Client: Which surface does this antibody Fv cover on the bacterial CdiA-CT RNase A domain-containing protein from Streptomyces?

The target sequence is MRTRLRDDSSASSASSFKDLTSAQRFTQAALDDVDNADRIEKWIERVERRKQNNPGWDPNNSKIQPPIELSFNDVTGSTISGTDYAQNGDRAQASDTHKVRVVLRYRDGLNPPFTVVTSMPVN

The starting Fv is VH: EVQLAESGGGLVQPGGSLRLSCAASGFTVSDSTMHWVRQVTGNGLEWVSTILRYGWTSYSDSVKGRFTVSRENAKNALFLQINGLRAGDTAVYYCARLIKIGDGFGFLWGRGTLVTVSS VL: DIQMTQSPSSLSASLGDRVTITCRASQTIGKRLNWYQQKPGKAPKLLIYGASNLHIGVPSRFSGSGSGTDFTLTISSLQPEDFATYYCQQITGVPGITFGQGTRLEIK

In silico complex, binder last:
Amino acid sequence: MRTRLRDDSSASSASSFKDLTSAQRFTQAALDDVDNADRIEKWIERVERRKQNNPGWDPNNSKIQPPIELSFNDVTGSTISGTDYAQNGDRAQASDTHKVRVVLRYRDGLNPPFTVVTSMPVN
Amino acid sequence: EVQLAESGGGLVQPGGSLRLSCAASGFTVSDSTMHWVRQVTGNGLEWVSTILRYGWTSYSDSVKGRFTVSRENAKNALFLQINGLRAGDTAVYYCARLIKIGDGFGFLWGRGTLVTVSS
Amino acid sequence: DIQMTQSPSSLSASLGDRVTITCRASQTIGKRLNWYQQKPGKAPKLLIYGASNLHIGVPSRFSGSGSGTDFTLTISSLQPEDFATYYCQQITGVPGITFGQGTRLEIK
């Protein structure tokens, strides 16, 4: 987390999951959420309709907006504020997170027809 | 009028197989998230399987590896292949459509089809 | 899996009574709880969605309340057609949907 904030001075925060198993579990839970699944399905329908109606348009430029989010009672990971890091350097404190943010991009020809571009714990 | 009609149930020996069907009218099956739910007498309702609009499937742990959900768009129908049947699989099997109602969700249910596994 | 526990498992009541049925989730589900009514030989019918919203055509004597883990279905004045089994359903995810074990409401 601190390395990302050190290397990218424009980053508003840095966050990490505890491990890969946690990342997979929270990401899958966010995608499986009933409201999020409905949004994803409606987004796919809109992209596919636009592709059908506009042959020159590249559907792979589409990302779901806003990103998929889900809140949890469990800790999802930790985060360090870019503002706190700018003020306090390596003494900046990590805080627990209880939400995950997932960015999806349409990928024509896949099943399902999208990829996870980014998944990160957030507040 | 939106309707779901299950068929294909019956009496089967342990280890046997059946193919359950769910014919839909008033909507397109491939445009909906669809479920199978079963009701074992005395044990209430148990979710069995889901198929999402884009074709991704999931199963309860009690049926994984034995049951397969599918659909045929030409027939506007949902199917459940049920293999390796055991006494505990005896139930009324419902297909259900996930429907959005206001800001919530619910099921629209079929009438059910009875599967009996002889002991 | 999110476990749903209903209370009571059965209930005897007289016409005109006010009855309550409770449902507890093993973890928070927000307001993603439905109530169904089922009569013998019939499929379940949706009564309440989103914990508290009456489905179209459901009489106003039915009401739902709760959020998080604790939910209640109330019938304010019991009618003959209300003798049935009632189920709660959590619907937080498209896989892993679960139901309470049911509450059988019988005439006293």
């Amino acid at each position: 987390m601190r390395t990302r904030l050190r290397d990218d001075s424009s980053a508003s925060s840095a966050s990490s999951f505890k491990d890969l198993t946690s990342a997979q579990r929270f990401t899958q839970a966010a995608l499986d959420d009933v409201d999020n699944a409905d949004r994803i399905e409606k987004w796919i329908e809109r992209v596919e309709r636009r592709k059908q109606n506009n042959p020159g348009w590249d559907p792979n430029n589409s990302k779901i907006q806003p990103p998929i989010e889900l809140s949890f009672n469990d800790v999802t990971g930790s985060t360090i504020s870019g503002t706190d890091y700018a003020q306090n350097g390596d003494r900046a404190q990590a805080s627990d997170t209880h939400k995950v943010r997932v960015v999806l991009r349409y990928r024509d020809g896949l099943n399902p027809p999208f990829t996870v571009v980014t998944s990160m714990p957030v507040n | 009028e939106v309707q779901l009609a299950e068929s294909g149930g019956g009496l089967v020996q342990p280890g046997g197989s059946l193919r359950l069907s769910c014919a839909a009218s008033g909507f397109t099956v491939s445009d909906s998230t669809m479920h199978w739910v079963r009701q074992v007498t005395g044990n209430g309702l148990e979710w069995v399987s889901t198929i999402l609009r884009y074709g991704w499937t999931s199963y309860s742990d009690s049926v994984k590896g034995r049951f397969t959900v599918s659909r045929e768009n030409a027939k506007n129908a949902l199917f459940l292949q049920i293999n390796g049947l055991r006494a505990g699989d005896t139930a009324v099997y419902y297909c259900a459509r996930l429907i959005k109602i206001g800001d919530g969700f619910g099921f629209l249910w079929g009438r059910g089809t009875l599967v009996t596994v002889s002991s | 899996d999110i476990q749903m526990t209903q209370s009571p498992s059965s209930l005897s009541a007289s016409l005109g009574d006010r009855v309550t049925i409770t449902c507890r989730a093993s973890q928070t589900i927000g307001k993603r709880l439905n109530w169904y009514q089922q009569k013998p030989g019939k499929a379940p019918k949706l009564l309440i969605y989103g914990a508290s919203n009456l489905h179209i055509g459901v009489p106003s004597r039915f009401s739902g309340s709760g959020s998080g883990t604790d939910f209640t279905l109330t019938i304010s004045s019991l009618q003959p057609e209300d003798f049935a089994t009632y189920y709660c359903q959590q619907i937080t995810g498209v896989p892993g949907i679960t139901f309470g074990q049911g509450t059988r409401l019988e005439i006293k």

Consultant: It covers an acidic, largely helical stretch from Asp32 to Glu45, with hydrophobic footholds at Val34, Ile44 and nearby Pro112. Heavy CDR-H2 sits at the Glu41 end, while CDR-H3 and the light chain surround Val34. Numbering runs sequentially along each chain. All structures and binding outcomes here are computed, not measured.

Client: What does heavy Tyr54Ile do?

Consultant: It ranks far worse. In CDR-H2, the tyrosine lies against target Glu41, Ile44, Pro112 and Phe114. Isoleucine gives no reliable pose, so its contacts cannot explain the drop.

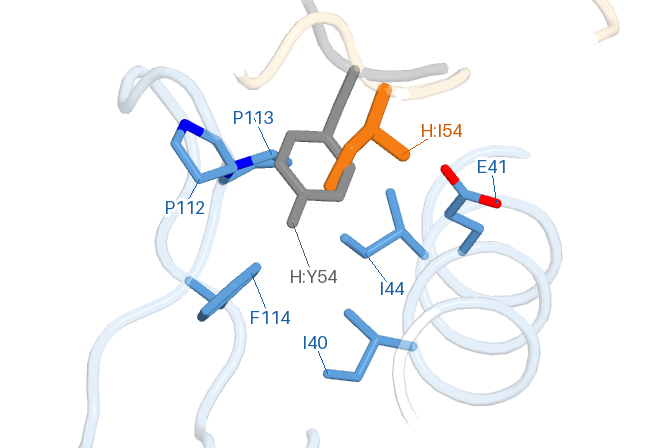
Heavy Tyr54Ile near target Glu41, Ile44 and Pro112, with the old side chain gray, the new one orange and target residues blue. These views use one predicted model apiece and draw its polar contacts as dashes; some don't hold up in repeat predictions, and the text doesn't count them.

Client: And heavy Tyr54His?

Consultant: Predicted affinity decreases. Histidine keeps target Glu41 and Ile44 but misses Pro112 and Phe114, suggesting that the smaller ring lacks reach. Heavy Trp56 picks up Pro112, while heavy Lys100 loses its salt bridge to target Asp38.

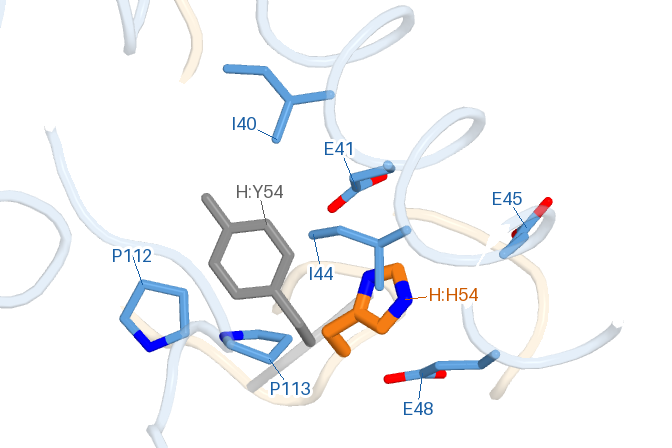
Heavy Tyr54His beside target Glu41, Ile44 and Pro112.

Client: What about light Gly93Ser?

Consultant: This variant ranks better and becomes the baseline. The CDR-L3 glycine only grazes target Asp32, Asp33 and Val34, whereas serine rests against Asp32. A small side chain may fill unused space there.

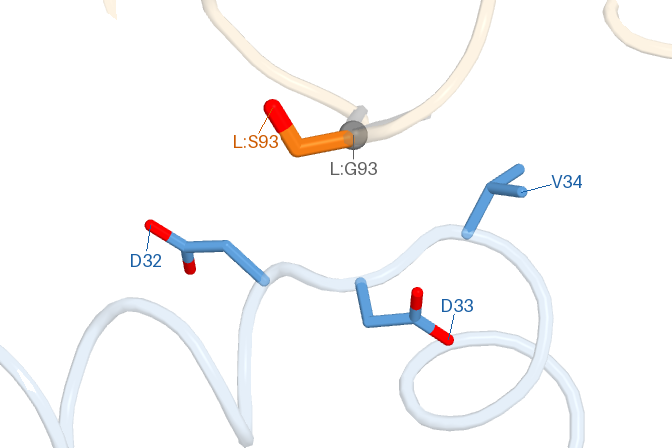
Light Gly93Ser with target Asp32, Asp33 and Val34.

Client: How does heavy Leu52Ala/Phe105Ala fare?

Consultant: It is far less likely to bind, by the model, and has no dependable pose. Leu52 only brushes target Glu41, while Phe105 in CDR-H3 covers Val34, Asp35 and Asp38. Losing the ring is a plausible cause, but the two mutations are not separated.

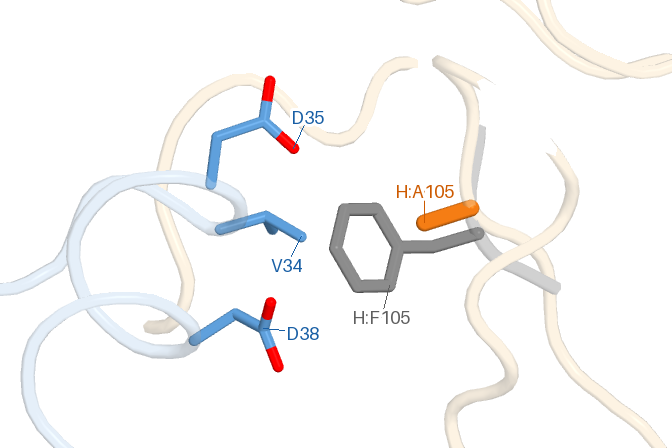
Heavy Phe105Ala facing target Val34, Asp35 and Asp38.

Client: Suppose we combine heavy Phe105Lys/light Ser93Lys?

Consultant: The pair is predicted to be harmful. Lys105 keeps target Val34 and forms a salt bridge with Asp38, but heavy Lys100 loses its own. Lys93 merely leans on target Asp32, which light Pro95 leaves. An acidic surface does not seem to reward positive charge automatically.

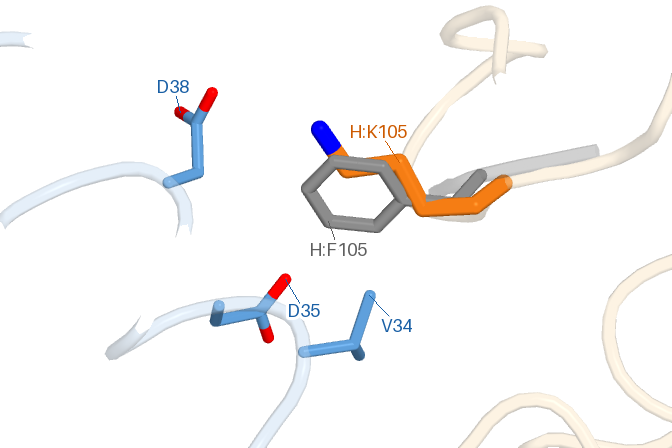
Heavy Phe105Lys near target Val34, Asp35 and Asp38.

Client: What happens with heavy Tyr54Ser?

Consultant: It ranks worse. Serine hydrogen-bonds to target Glu41 but gives up Ile44 and Pro112. Heavy Arg53 loses its salt bridge to Glu41, and heavy Lys100 switches from target Asp38 to Asp35. In this setting, the new bonds apparently do not repay the losses.

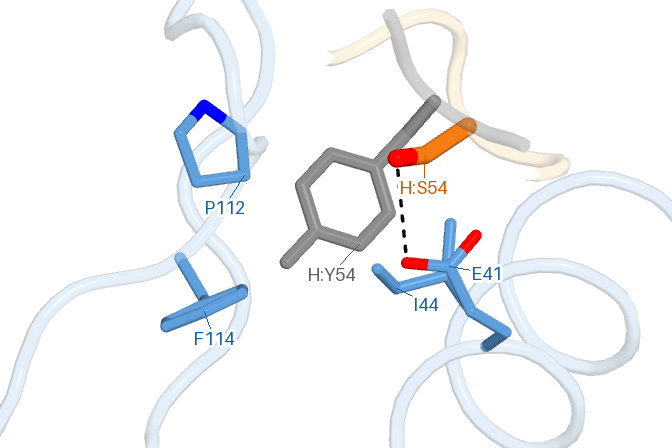
Heavy Tyr54Ser with target Glu41, Ile44 and Pro112.

Client: And light Val94Asp?

Consultant: Predicted affinity decreases sharply, and no credible pose emerges. The valine touches target Val34 and makes a backbone-to-backbone hydrogen bond with Asp32. Aspartate would put negative charge beside both a hydrophobic group and another acid, probably a poor fit.

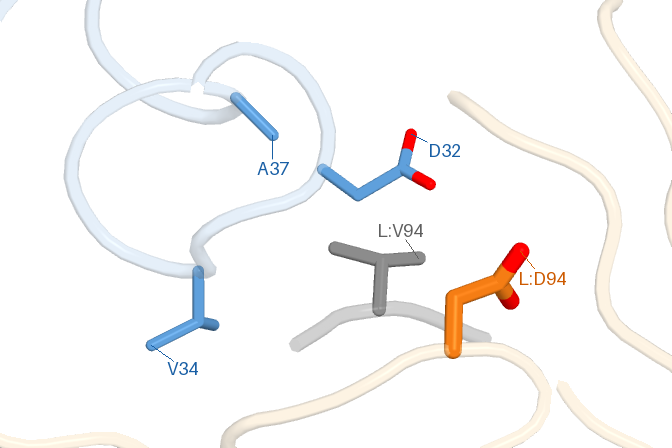
Light Val94Asp overlaid on the earlier design's pose, near target Asp32, Val34 and Ala37.

Client: What is the effect of heavy Arg53Pro?

Consultant: It is predicted to be harmless, with no clear gain, so the baseline stays. Proline still touches target Glu41 but drops the backbone hydrogen bond and the salt bridges to Glu41 and Glu45. Those bridges may contribute little, as is common for exposed ion pairs.

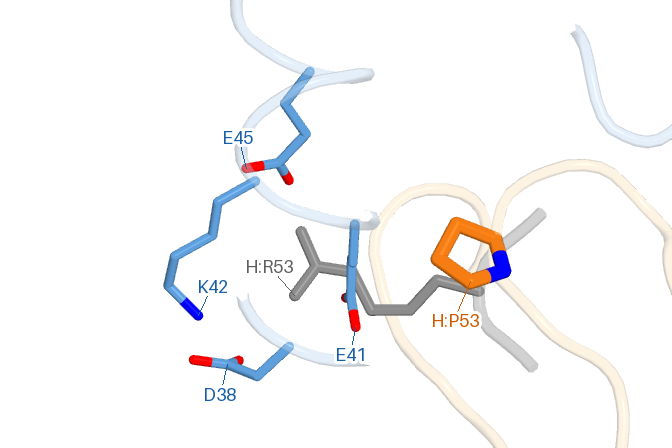
Heavy Arg53Pro beside target Glu41 and Glu45.

Client: How about heavy Phe105Trp?

Consultant: Predicted affinity increases, and the mutation joins the baseline. Tryptophan keeps the packing on target Val34 and Asp38 and adds a hydrogen bond to Asp35. A broad ring with an NH donor seems to suit this partly hydrophobic, partly acidic patch, even though heavy Lys100 loses its bridge to Asp38.

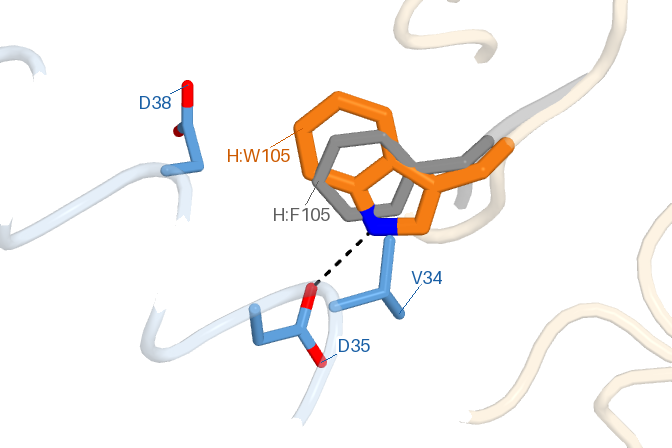
Heavy Phe105Trp against target Val34, Asp35 and Asp38.

Client: What comes of heavy Tyr54Val/light Arg32Leu?

Consultant: The variant is less likely to bind, by the model. Valine holds target Glu41 and Ile44 but not Pro112 or Pro113. In CDR-L1, leucine forfeits arginine's salt bridges to target Asp33 and Asp35 and scarcely reaches Val34. Either loss could be responsible.

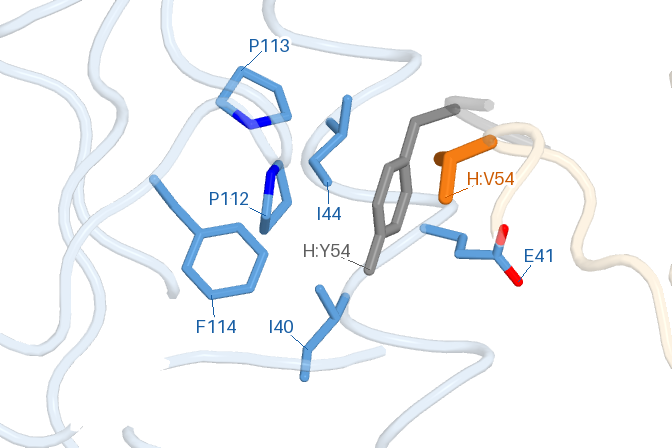
Heavy Tyr54Val near target Glu41, Ile44, Pro112 and Pro113.

Client: And heavy Leu52Arg?

Consultant: The ranking is essentially unchanged, and leucine stays. Arginine trades packing on target Glu41 for a salt bridge with Asp32. Meanwhile, heavy Thr33 and Arg53 lose hydrogen bonds to Glu41, and Arg53 its bridge to Asp38, so gains and losses may cancel.

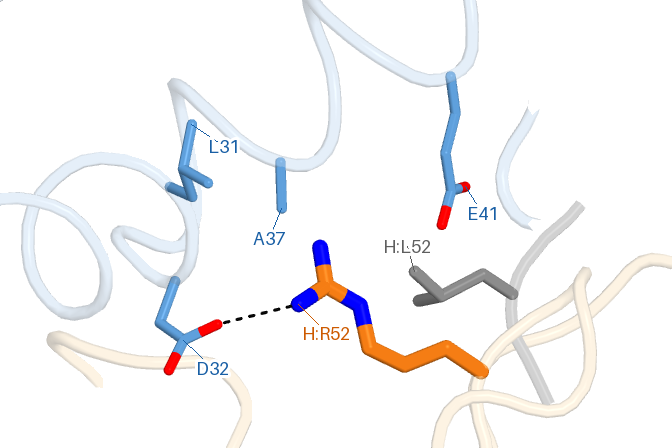
Heavy Leu52Arg with target Asp32 and Glu41.

Client: What about heavy Leu52His?

Consultant: That one ranks worse. Histidine replaces the packing on target Glu41 with a hydrogen bond, but heavy Arg53 loses its backbone bond to Glu41 and its bridge to Asp38, and heavy Tyr54 leaves Pro113. The new bond may come at its neighbors' expense.

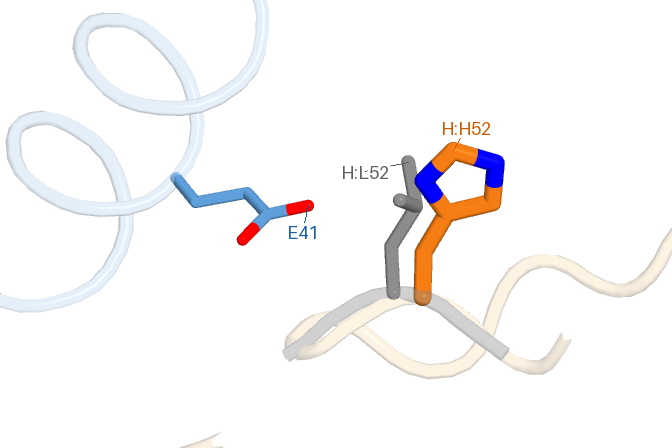
Heavy Leu52His beside target Glu41.

Client: How does heavy Arg53Ser compare?

Consultant: Predicted affinity holds about level, so it is not adopted. Serine touches and hydrogen-bonds to target Glu41, without arginine's bridges to Asp38, Glu41 and Glu45. As with proline, the positive charge looks dispensable.

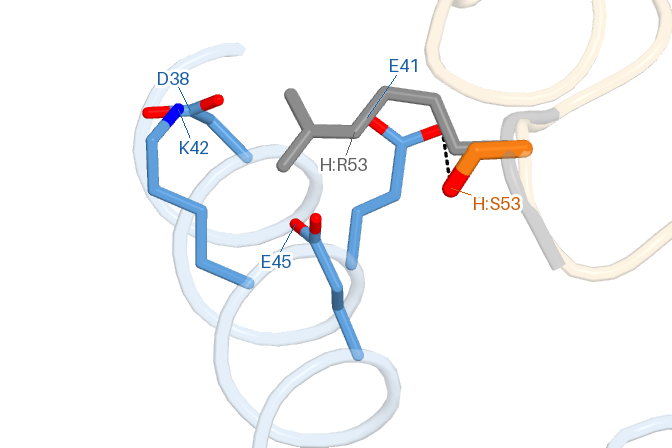
Heavy Arg53Ser near target Asp38, Glu41 and Glu45.

Client: And light Thr92Asn?

Consultant: It ranks about the same, leaving threonine in place. Both residues bond backbone to backbone with target Val34, which probably explains why the side chain swap matters little.

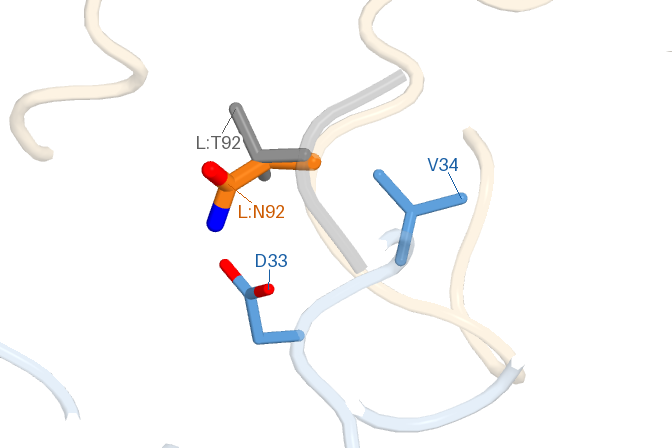
Light Thr92Asn with target Asp33 and Val34.

Client: What does light Ser93Pro do?

Consultant: It is predicted to be very harmful. Proline touches target Asp33 as well as Asp32, but the pose shifts. Its rigid ring may distort the stretch where light Thr92 and Val94 pair with the target's backbone.

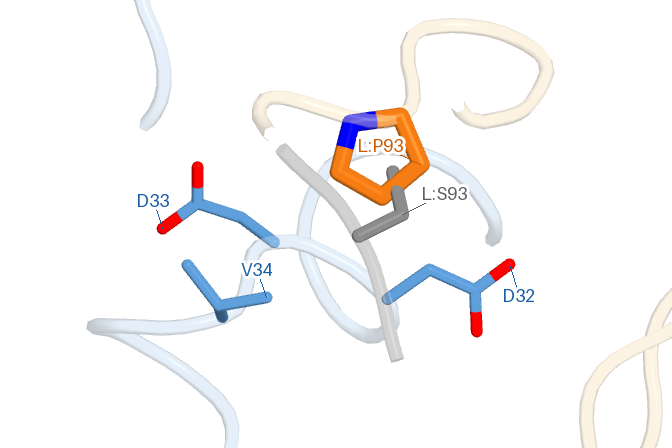
Light Ser93Pro beside target Asp32, Asp33 and Val34.

Client: What about heavy Arg53Glu/Tyr54Ser?

Consultant: This variant is more likely to bind, by the model, and becomes the baseline. Glu53 exchanges arginine's bridges for one with target Lys42, despite sitting near Asp38 and Glu45, and keeps the backbone bond to Glu41. Ser54 gives up target Pro112 and Pro113, retains Ile44, and bonds to Glu41, which heavy Thr33 releases. Serine alone ranked worse on an earlier baseline, so its effect seems to depend on context. Glu53 is never tested alone, so the credit belongs to the pair.

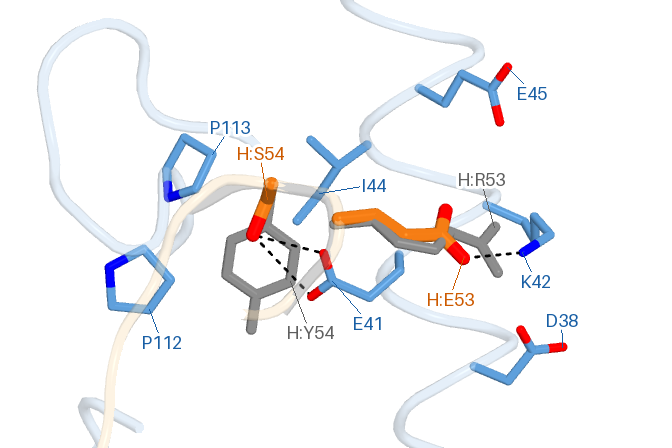
Heavy Arg53Glu/Tyr54Ser with target Glu41, Lys42, Ile44 and Glu45.

Client: And light Pro95Thr?

Consultant: Predicted affinity barely moves, so proline stays. Threonine turns a faint contact with target Asp32 into a hydrogen bond, and light Ser93 bonds to that residue's backbone. Possibly offsetting this, heavy Trp56 leaves target Met1 and heavy Glu53 nears the like-charged Glu41.

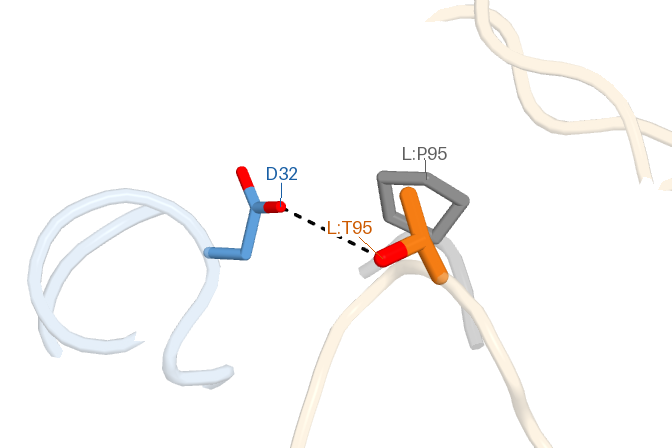
Light Pro95Thr next to target Asp32.

Client: Which design comes out best overall?

Consultant: The one carrying heavy Arg53Glu/Tyr54Ser/Phe105Trp and light Gly93Ser. It ranks far better than the start, with a confidently predicted interface.

Its sequence is VH: EVQLAESGGGLVQPGGSLRLSCAASGFTVSDSTMHWVRQVTGNGLEWVSTILESGWTSYSDSVKGRFTVSRENAKNALFLQINGLRAGDTAVYYCARLIKIGDGWGFLWGRGTLVTVSS VL: DIQMTQSPSSLSASLGDRVTITCRASQTIGKRLNWYQQKPGKAPKLLIYGASNLHIGVPSRFSGSGSGTDFTLTISSLQPEDFATYYCQQITSVPGITFGQGTRLEIK

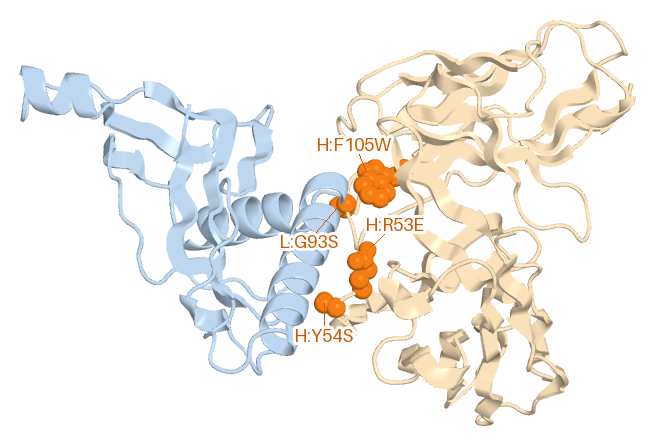
The whole final complex, with the target pale blue, the binder pale orange and side chains that differ from the start as orange spheres.

Client: So what does this target want from a binder?

Consultant: Around target Val34, the predictions favor a large aromatic at heavy 105, preferably tryptophan for its bond to Asp35, plus small serine at light 93 and hydrophobic valine at light 94. Light 92 and 94 supply backbone hydrogen bonds. Light Arg32 bridges Asp33 and Asp35 and looks worth keeping, though it is never changed alone.

Around target Glu41, they favor heavy Glu53 with Ser54, reaching Lys42 and Ile44, while heavy Leu52 rests on Glu41 and heavy Trp56 covers Met1, Asn111 and Pro112. With arginine at heavy 53, tyrosine is the best residue tried at 54.

They disfavor proline at light 93, aspartate at light 94, histidine at heavy 52, and trimming heavy 52 and 105 together. Although the surface is acidic, no variant that adds positive charge ranks better, so fit and well-placed hydrogen bonds appear to matter more.